Designing a minibinder against a Sulfolobaceae carbon monoxide dehydrogenase

The target is carbon monoxide dehydrogenase from Sulfolobaceae, possibly a single domain of it. All structures and binding effects here are model predictions, not experimental findings.

Target sequence: MNEISGKEEIRDKEVAIKILGNKDNLLKCTPNVTKVEGNKFTAEMKMGPLQIELEGEIRDFQVLNNEVKNVIEVSGPGIIITINTNVKVEDKYVEWHASYDVRGPLSNAIRKTIDSKAKEVTKEIIACTLSLINVSNNS

Starting binder, 85 residues: MTEKEKEKEAKKIIRKKTRKLYKKFKKFLKEQKKKGNVKEDEEEEVYEFGKILIFASFVDELKAIGFDDWDLAGEINEEVLEELQ

Predicted structure:
Amino acid sequence: MNEISGKEEIRDKEVAIKILGNKDNLLKCTPNVTKVEGNKFTAEMKMGPLQIELEGEIRDFQVLNNEVKNVIEVSGPGIIITINTNVKVEDKYVEWHASYDVRGPLSNAIRKTIDSKAKEVTKEIIACTLSLINVSNNS
Amino acid sequence: MTEKEKEKEAKKIIRKKTRKLYKKFKKFLKEQKKKGNVKEDEEEEVYEFGKILIFASFVDELKAIGFDDWDLAGEINEEVLEELQ
């Protein structure tokens, strides 16, 4: 499955838009990021003691009213992953959708691993992001 | 290079890389299991990921000779891995 979506409660729409609209927060909440240079980053995909180094770039990041959209391209040996993300912020919740496309020589072989890691990474990003929104609400 | 020459060279590259790396990988995996870095219930996933890394090791070299039949590359790689087991 190459799509992931969900709905999460929030306390403050305007705070959520501010937190979600800052691409630095996305990278801070992304696990296994080892280096950040502007819109570019280095990350690792790990399986036990094994890892693949991936290079990513935020190619498009847009905030329009209550909607945050981005496109991220991630490259590794023999793979290219394109991730499209859309978050809609409502008064008391956010709805989010992400889709990804995997291309390259290794795309078929790595598909199961990527599907599993996408679910894991998404949970971590969402938890981290909600924490940032809740802290900002308390300040 | 002709198509047949590319396939012959690709098979040579894959066999050489995979035989070398698989032996190193088996030794590495055995050592990591000893250290407790590989749990019993994740052993199969780690093994499958290691095979992906071996495949990745020859992708650029195959591209350099103009070989782009990745399904065939995968079939050759699996054949080599079965010979080593």

The target site is largely nonpolar. One side runs from M45 to I52, two strands joined by a turn at G48 and P49. The other comprises loop residues P77, G78, P105 and L106 and a helix bearing N108, A109, I110 and T113. The three-helix binder, initially the current lead, lays its second helix across both sides.

If we make V46→Y + G74→V, do we lose predicted affinity? No, we gain it. Binder V46 touched target M47, P49 and L50, whereas tyrosine keeps only M47. V74 reaches target A109, which glycine did not. The binder shifts, bringing its L21 and K24 onto target L50 and P49 while its Q32 and V38 leave P49. Either substitution could be responsible, and both enter the current lead.

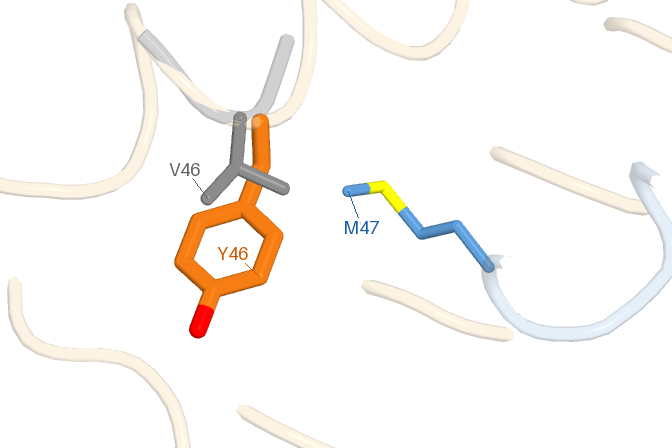
V46→Y beside target M47, with the old side chain gray, the new one orange and target residues blue. Dashes in these pictures mark polar contacts in a single prediction; the description keeps to bonds found in a majority of the models.

Might the K24→A variant be expected to bind more poorly? Yes, much more poorly, and it has no reliable placement on the target. Binder K24 lay against target P49. Lysine's long hydrocarbon stem may supply packing that alanine cannot, so it stays.

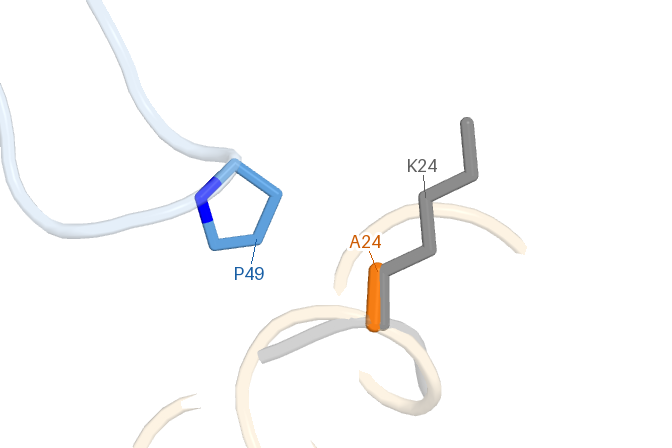
K24→A near target P49.

Does the L21→K + K63→E variant gain or lose predicted affinity? It loses a great deal, and its position becomes uncertain. Binder L21 rested on target L50, a poor partner for a charge, while binder K63 had no lasting contact. Either change could be at fault, and neither is kept.

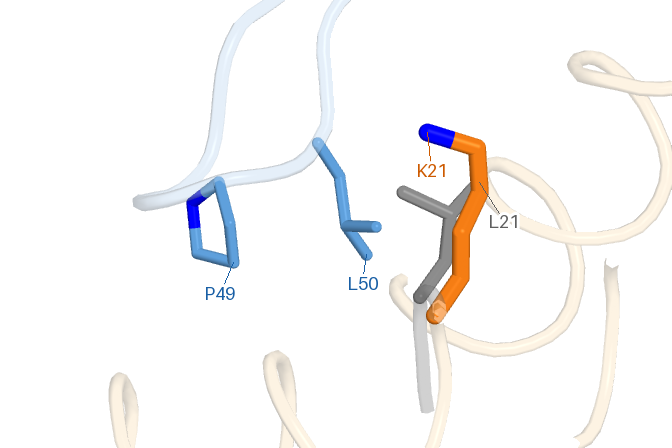
L21→K near target P49 and L50.

What does F28→M + G50→A + F55→L + V59→I do to binding? It is predicted to strengthen it. As the binder shifts, position 28 moves from target M47, G48 and P49 to P49 and L50, and position 59 from target P77 and G78 to P105 and L106. Binder L55 keeps target L106, and binder A50 only grazes L50. The binder's L21 and K24 disengage, while its Q32 and E45 meet target P49 and M47. Flexible methionine may fit the turn better, and alanine may steady the helix, but the credit cannot be divided. All four join the current lead.

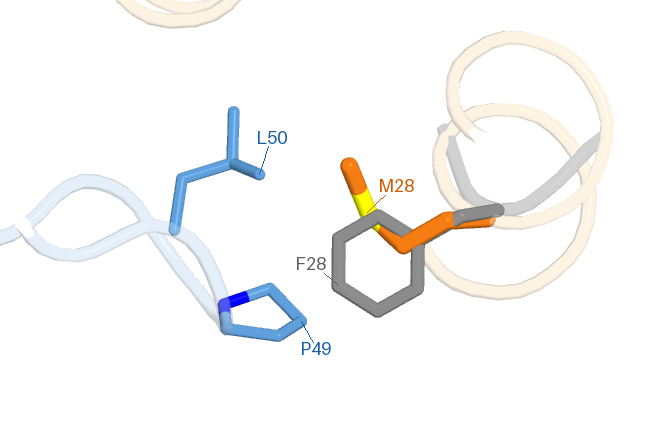
F28→M beside target P49 and L50.

What is the impact of F25→E + Y46→F + I52→L + L53→M on binding strength? It is predicted to fall sharply. The binder's L52 and M53 keep their predecessors' partners, and its F46 touches target M47, P49 and L50. But binder E25 scarcely reaches target L50, which phenylalanine covered. Replacing that nonpolar cover with a charge is a plausible cause, and the set is dropped.

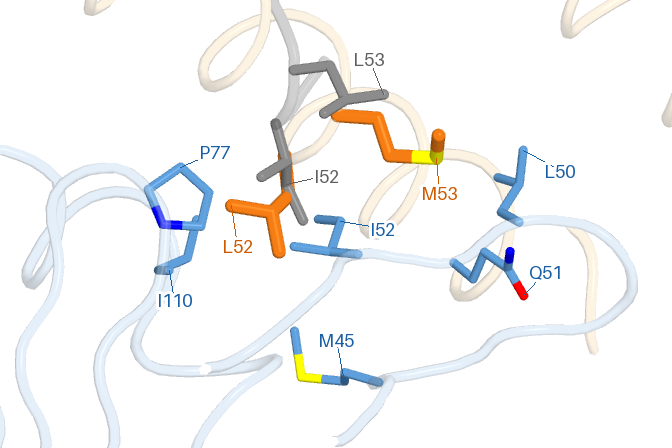
I52→L and L53→M among target residues including L50, I52 and I110.

Is predicted binding preserved, improved or reduced following M28→W + Q32→M + Y46→V + I59→W? Reduced. In a shifted arrangement, binder W28 gains target M47 and G48 but loses L50, and M32 leaves target P49. Binder V46 keeps only M47, and W59 trades target P105 and L106 for P77. The bulky tryptophans may displace the binder, whose F49 also loses target K46 and L50. The current lead stands.

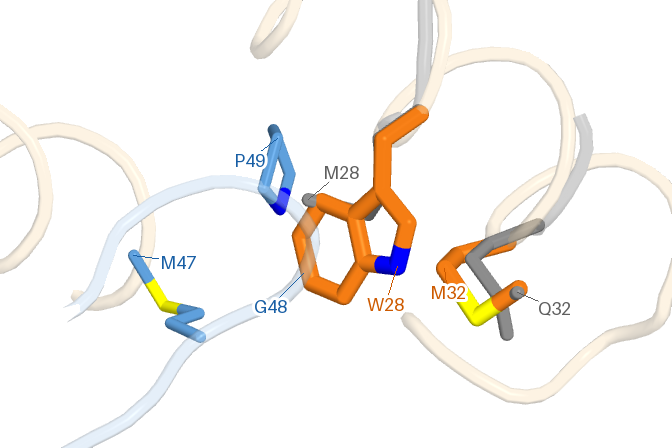
M28→W and Q32→M near target M47, G48 and P49.

If we make M28→L + F49→Y + A56→M + D71→Q, does modelled affinity drop? Yes, steeply. Binder L28 keeps the same partners, M56 reaches more of the target, and Q71 loses a faint touch on target N108. Binder F49 spanned target M45, K46, M47, L50 and I52, whereas tyrosine meets M47, G48 and T113. Its hydroxyl may be unwelcome in that greasy patch, or M56 may crowd the interface. None is adopted.

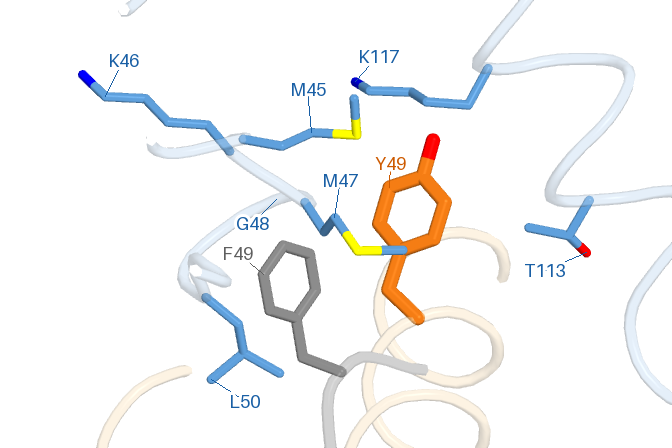
F49→Y among target residues including M45, M47, L50 and T113.

Might F49→H + L53→I + L55→F + W70→M be expected to weaken binding? Yes, severely, leaving no credible bound arrangement. Binder F49 and L53 both met target L50 and I52, while L55 and W70 covered target L106 and P105. Polar histidine seems a poor replacement for phenylalanine here, but both sides of the site are disturbed at once. The current lead is retained.

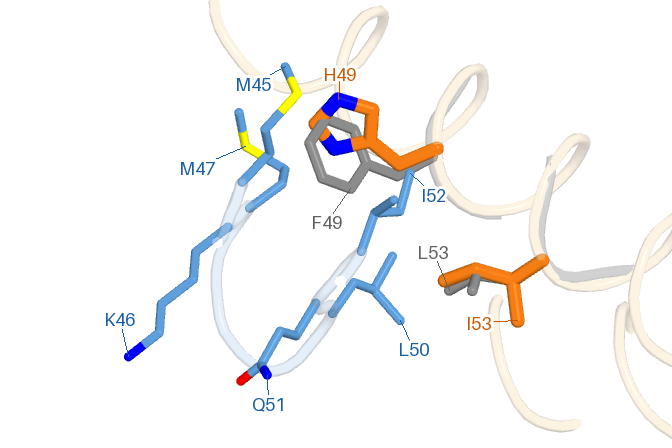
F49→H and L53→I near target M45, M47, L50 and I52.

Does Y46→I gain or lose affinity for the target? It is predicted to lose it, so tyrosine stays. Isoleucine keeps target M47 and G48 and adds P49 and L50, although the binder's F49 and I52 lose target K46 and I52 respectively. Touching more neighbors need not mean fitting better, and an aromatic face may suit the methionine sulfur of target M47.

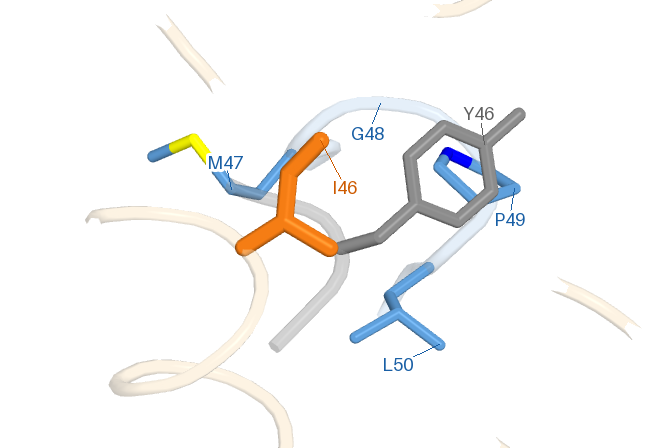
Y46→I beside target M47, G48, P49 and L50.

What does M28→A + Q32→R + A56→V + I59→V do to binding? It greatly weakens it in the prediction. Binder A28 no longer reaches target L50, and R32 leaves target P49. Binder V56 adds target I52, while V59 swaps target P105 for P77. Thinner coverage of the target's turn may contribute, and the variant is set aside.

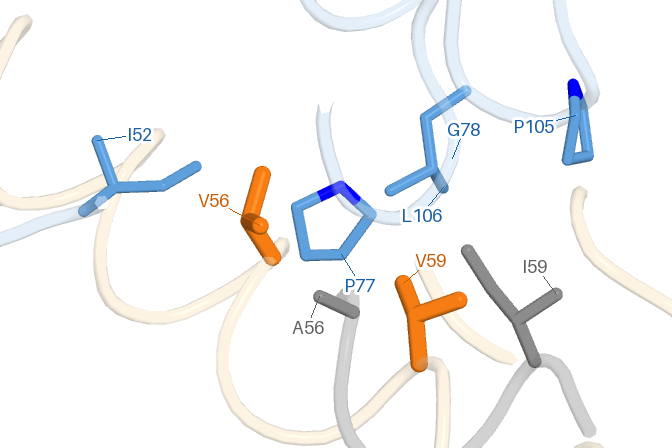
A56→V and I59→V near target I52, P77, P105 and L106.

How does M28→D affect binding strength? Computed strength decreases greatly. Methionine lay against target P49 and L50, whereas aspartate only brushes P49, and binder Y46 loses target G48. A short, charged side chain appears unable to cover this nonpolar turn, so M28 remains.

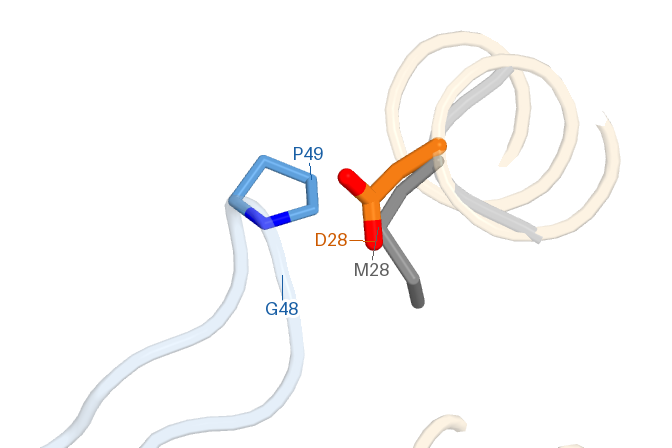
M28→D near target G48 and P49.

Is binding preserved, improved or reduced following K51→R? Improved, according to the prediction. Binder K51 had no persistent partner, but arginine hydrogen-bonds to the backbone of target A109, and binder E48 now rests against target T113. Arginine's longer reach and multiple donors probably suit that backbone carbonyl. R51 becomes part of the current lead.

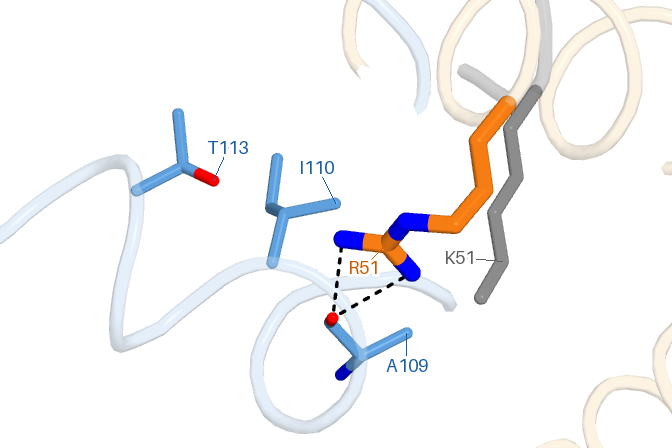
K51→R beside target A109, I110 and T113.

If we make Q32→E, do we lose affinity? No, predicted affinity is about the same. Both side chains lie against target P49, suggesting that their shared shape matters more than charge. With no clear gain, Q32 stays.

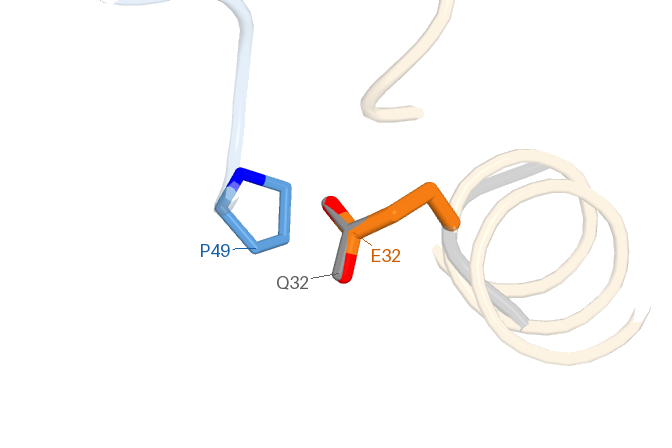
Q32→E beside target P49.

Might the L21→K + L81→I variant be expected to bind more poorly? Yes, far more poorly. Neither binder position holds a target contact before or after, yet binder M28 loses target L50 and binder E48 loses its hydrogen bond to target T113. The effect is presumably indirect, perhaps through packing between the binder's helices. Both leucines stay.

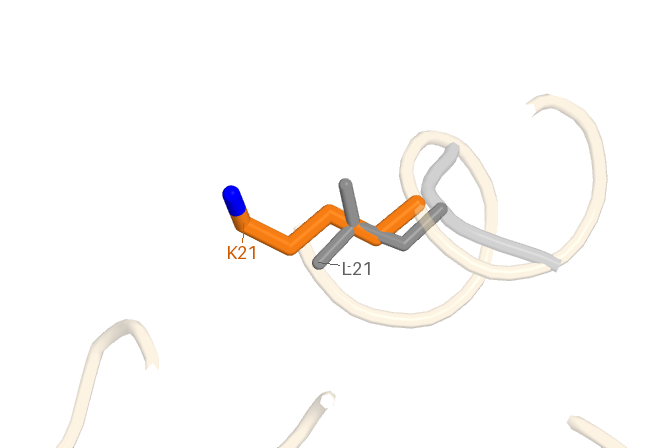
L21→K, with no target residue near enough to draw.

Does F25→M + E42→Y + E48→K + V74→L gain or lose affinity? A large loss is predicted, with no dependable binding position. Binder F25 covered target L50, E42 grazed M47, E48 hydrogen-bonded to T113, and V74 met A109. Lysine cannot accept a hydrogen bond as glutamate does, which is one possible cause. The set is discarded.

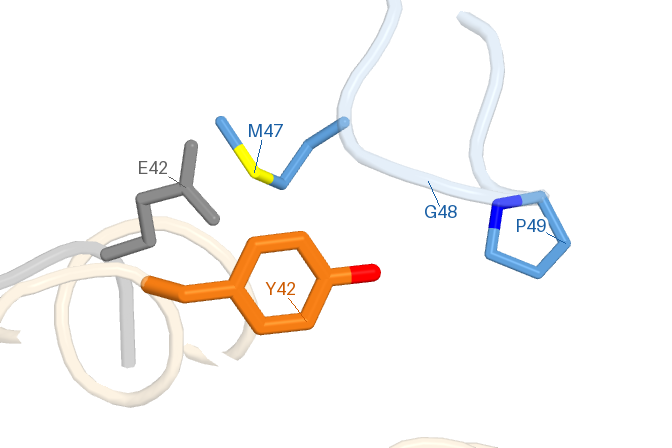
E42→Y near target M47, G48 and P49.

What does R51→W + V74→Y do to binding? It is expected to weaken it drastically, and the binder's placement becomes unclear. Both original residues engaged target A109. Tryptophan is unlikely to reproduce arginine's backbone bond, and tyrosine may be too large for valine's space. Neither is carried forward.

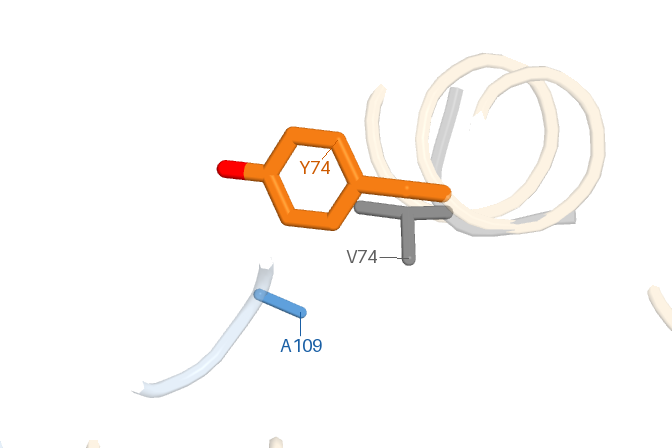
V74→Y near target A109.

What impact does Y46→V + Y47→E + L55→Y + K63→E have on binding strength? A large predicted decrease, without a trustworthy complex. The binder gives up its ring against target M47 and puts a larger, more polar group where L55 met target L106. Binder Y47 and K63 had little or no contact. The causes cannot be separated, and the current lead holds.

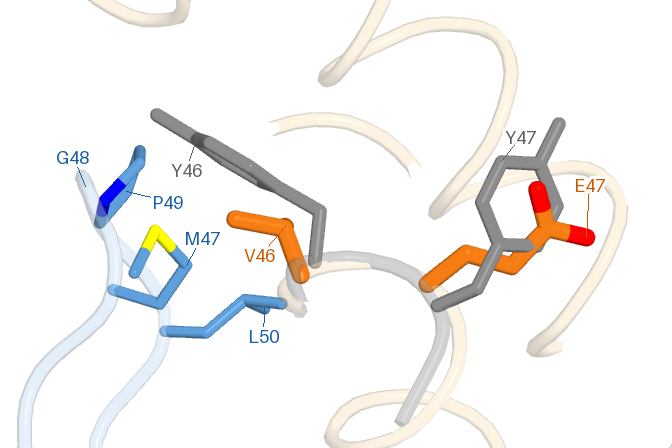
Y46→V and Y47→E near target M47, G48, P49 and L50.

Is modelled binding preserved, improved or reduced following Y46→W + E48→V + A50→L + I52→V? Greatly reduced, with no convincing placement. Binder V48 cannot hydrogen-bond to target T113 through its side chain, and V52 shortens a residue that touched target I52, P77 and I110. The binder's larger W46 and L50 may also crowd the target's turn. All four are dropped.

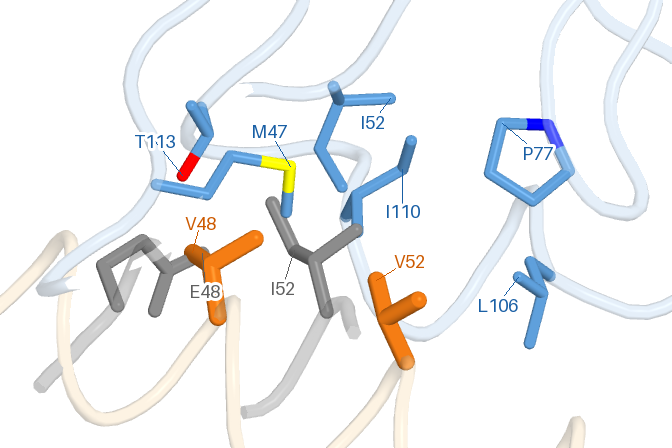
I52→V and E48→V near target I52, P77, I110 and T113.

If we make K63→Q, do we lose predicted affinity? Yes, by a wide margin, so lysine stays. Both residues merely skim target P105, and the contacts do not explain the result. Positive charge may matter here, which would also fit the losses in both rounds containing K63→E.

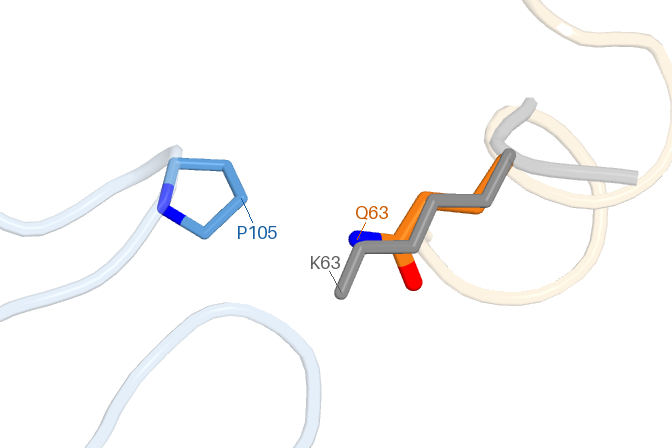
K63→Q near target P105.

The best design carries F28→M + V46→Y + G50→A + K51→R + F55→L + V59→I + G74→V. It is predicted to bind far better than the starting binder, with a confidently modelled interface.

Final sequence: MTEKEKEKEAKKIIRKKTRKLYKKFKKMLKEQKKKGNVKEDEEEEYYEFARILILASFIDELKAIGFDDWDLAVEINEEVLEELQ

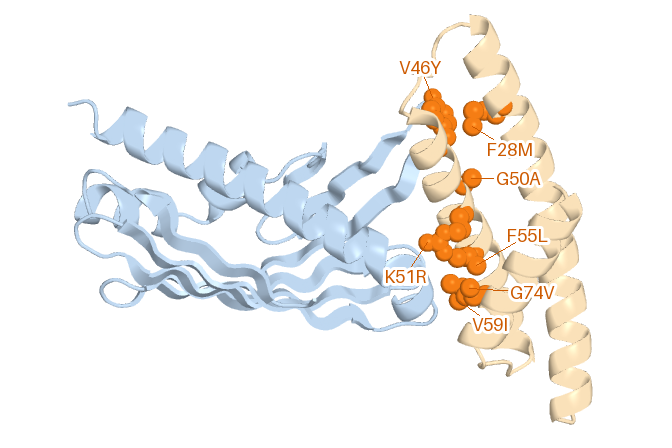
The final complex, with the target pale blue, the binder pale orange and side chains that differ from the start as orange spheres.

The predictions favor nonpolar coverage of both sides of this site. Against the target's M45 to I52 stretch, the binder uses aromatic F25, Y46 and F49 with aliphatic M28 and L53. Single substitutions support tyrosine over isoleucine at binder position 46 and methionine over aspartate at 28, while 32 accepts glutamine or glutamate. Against the target's loops and helix, the binder places aliphatic I52, L55, A56, I59 and V74, plus W70 on target P105, though these were only changed in groups.

Polar binder residues complete the modelled interface: R51 bonds to the backbone of target A109, E48 to T113 and D71 to N108, with only arginine's benefit shown in isolation. The predictions argue against short, charged side chains facing target P49 and L50 and, less firmly, against polar rings at binder position 49 or extra bulk at 56, 59 and 74. They also favor keeping binder K24 and K63, and possibly L21, even though these make little or no target contact in the final design.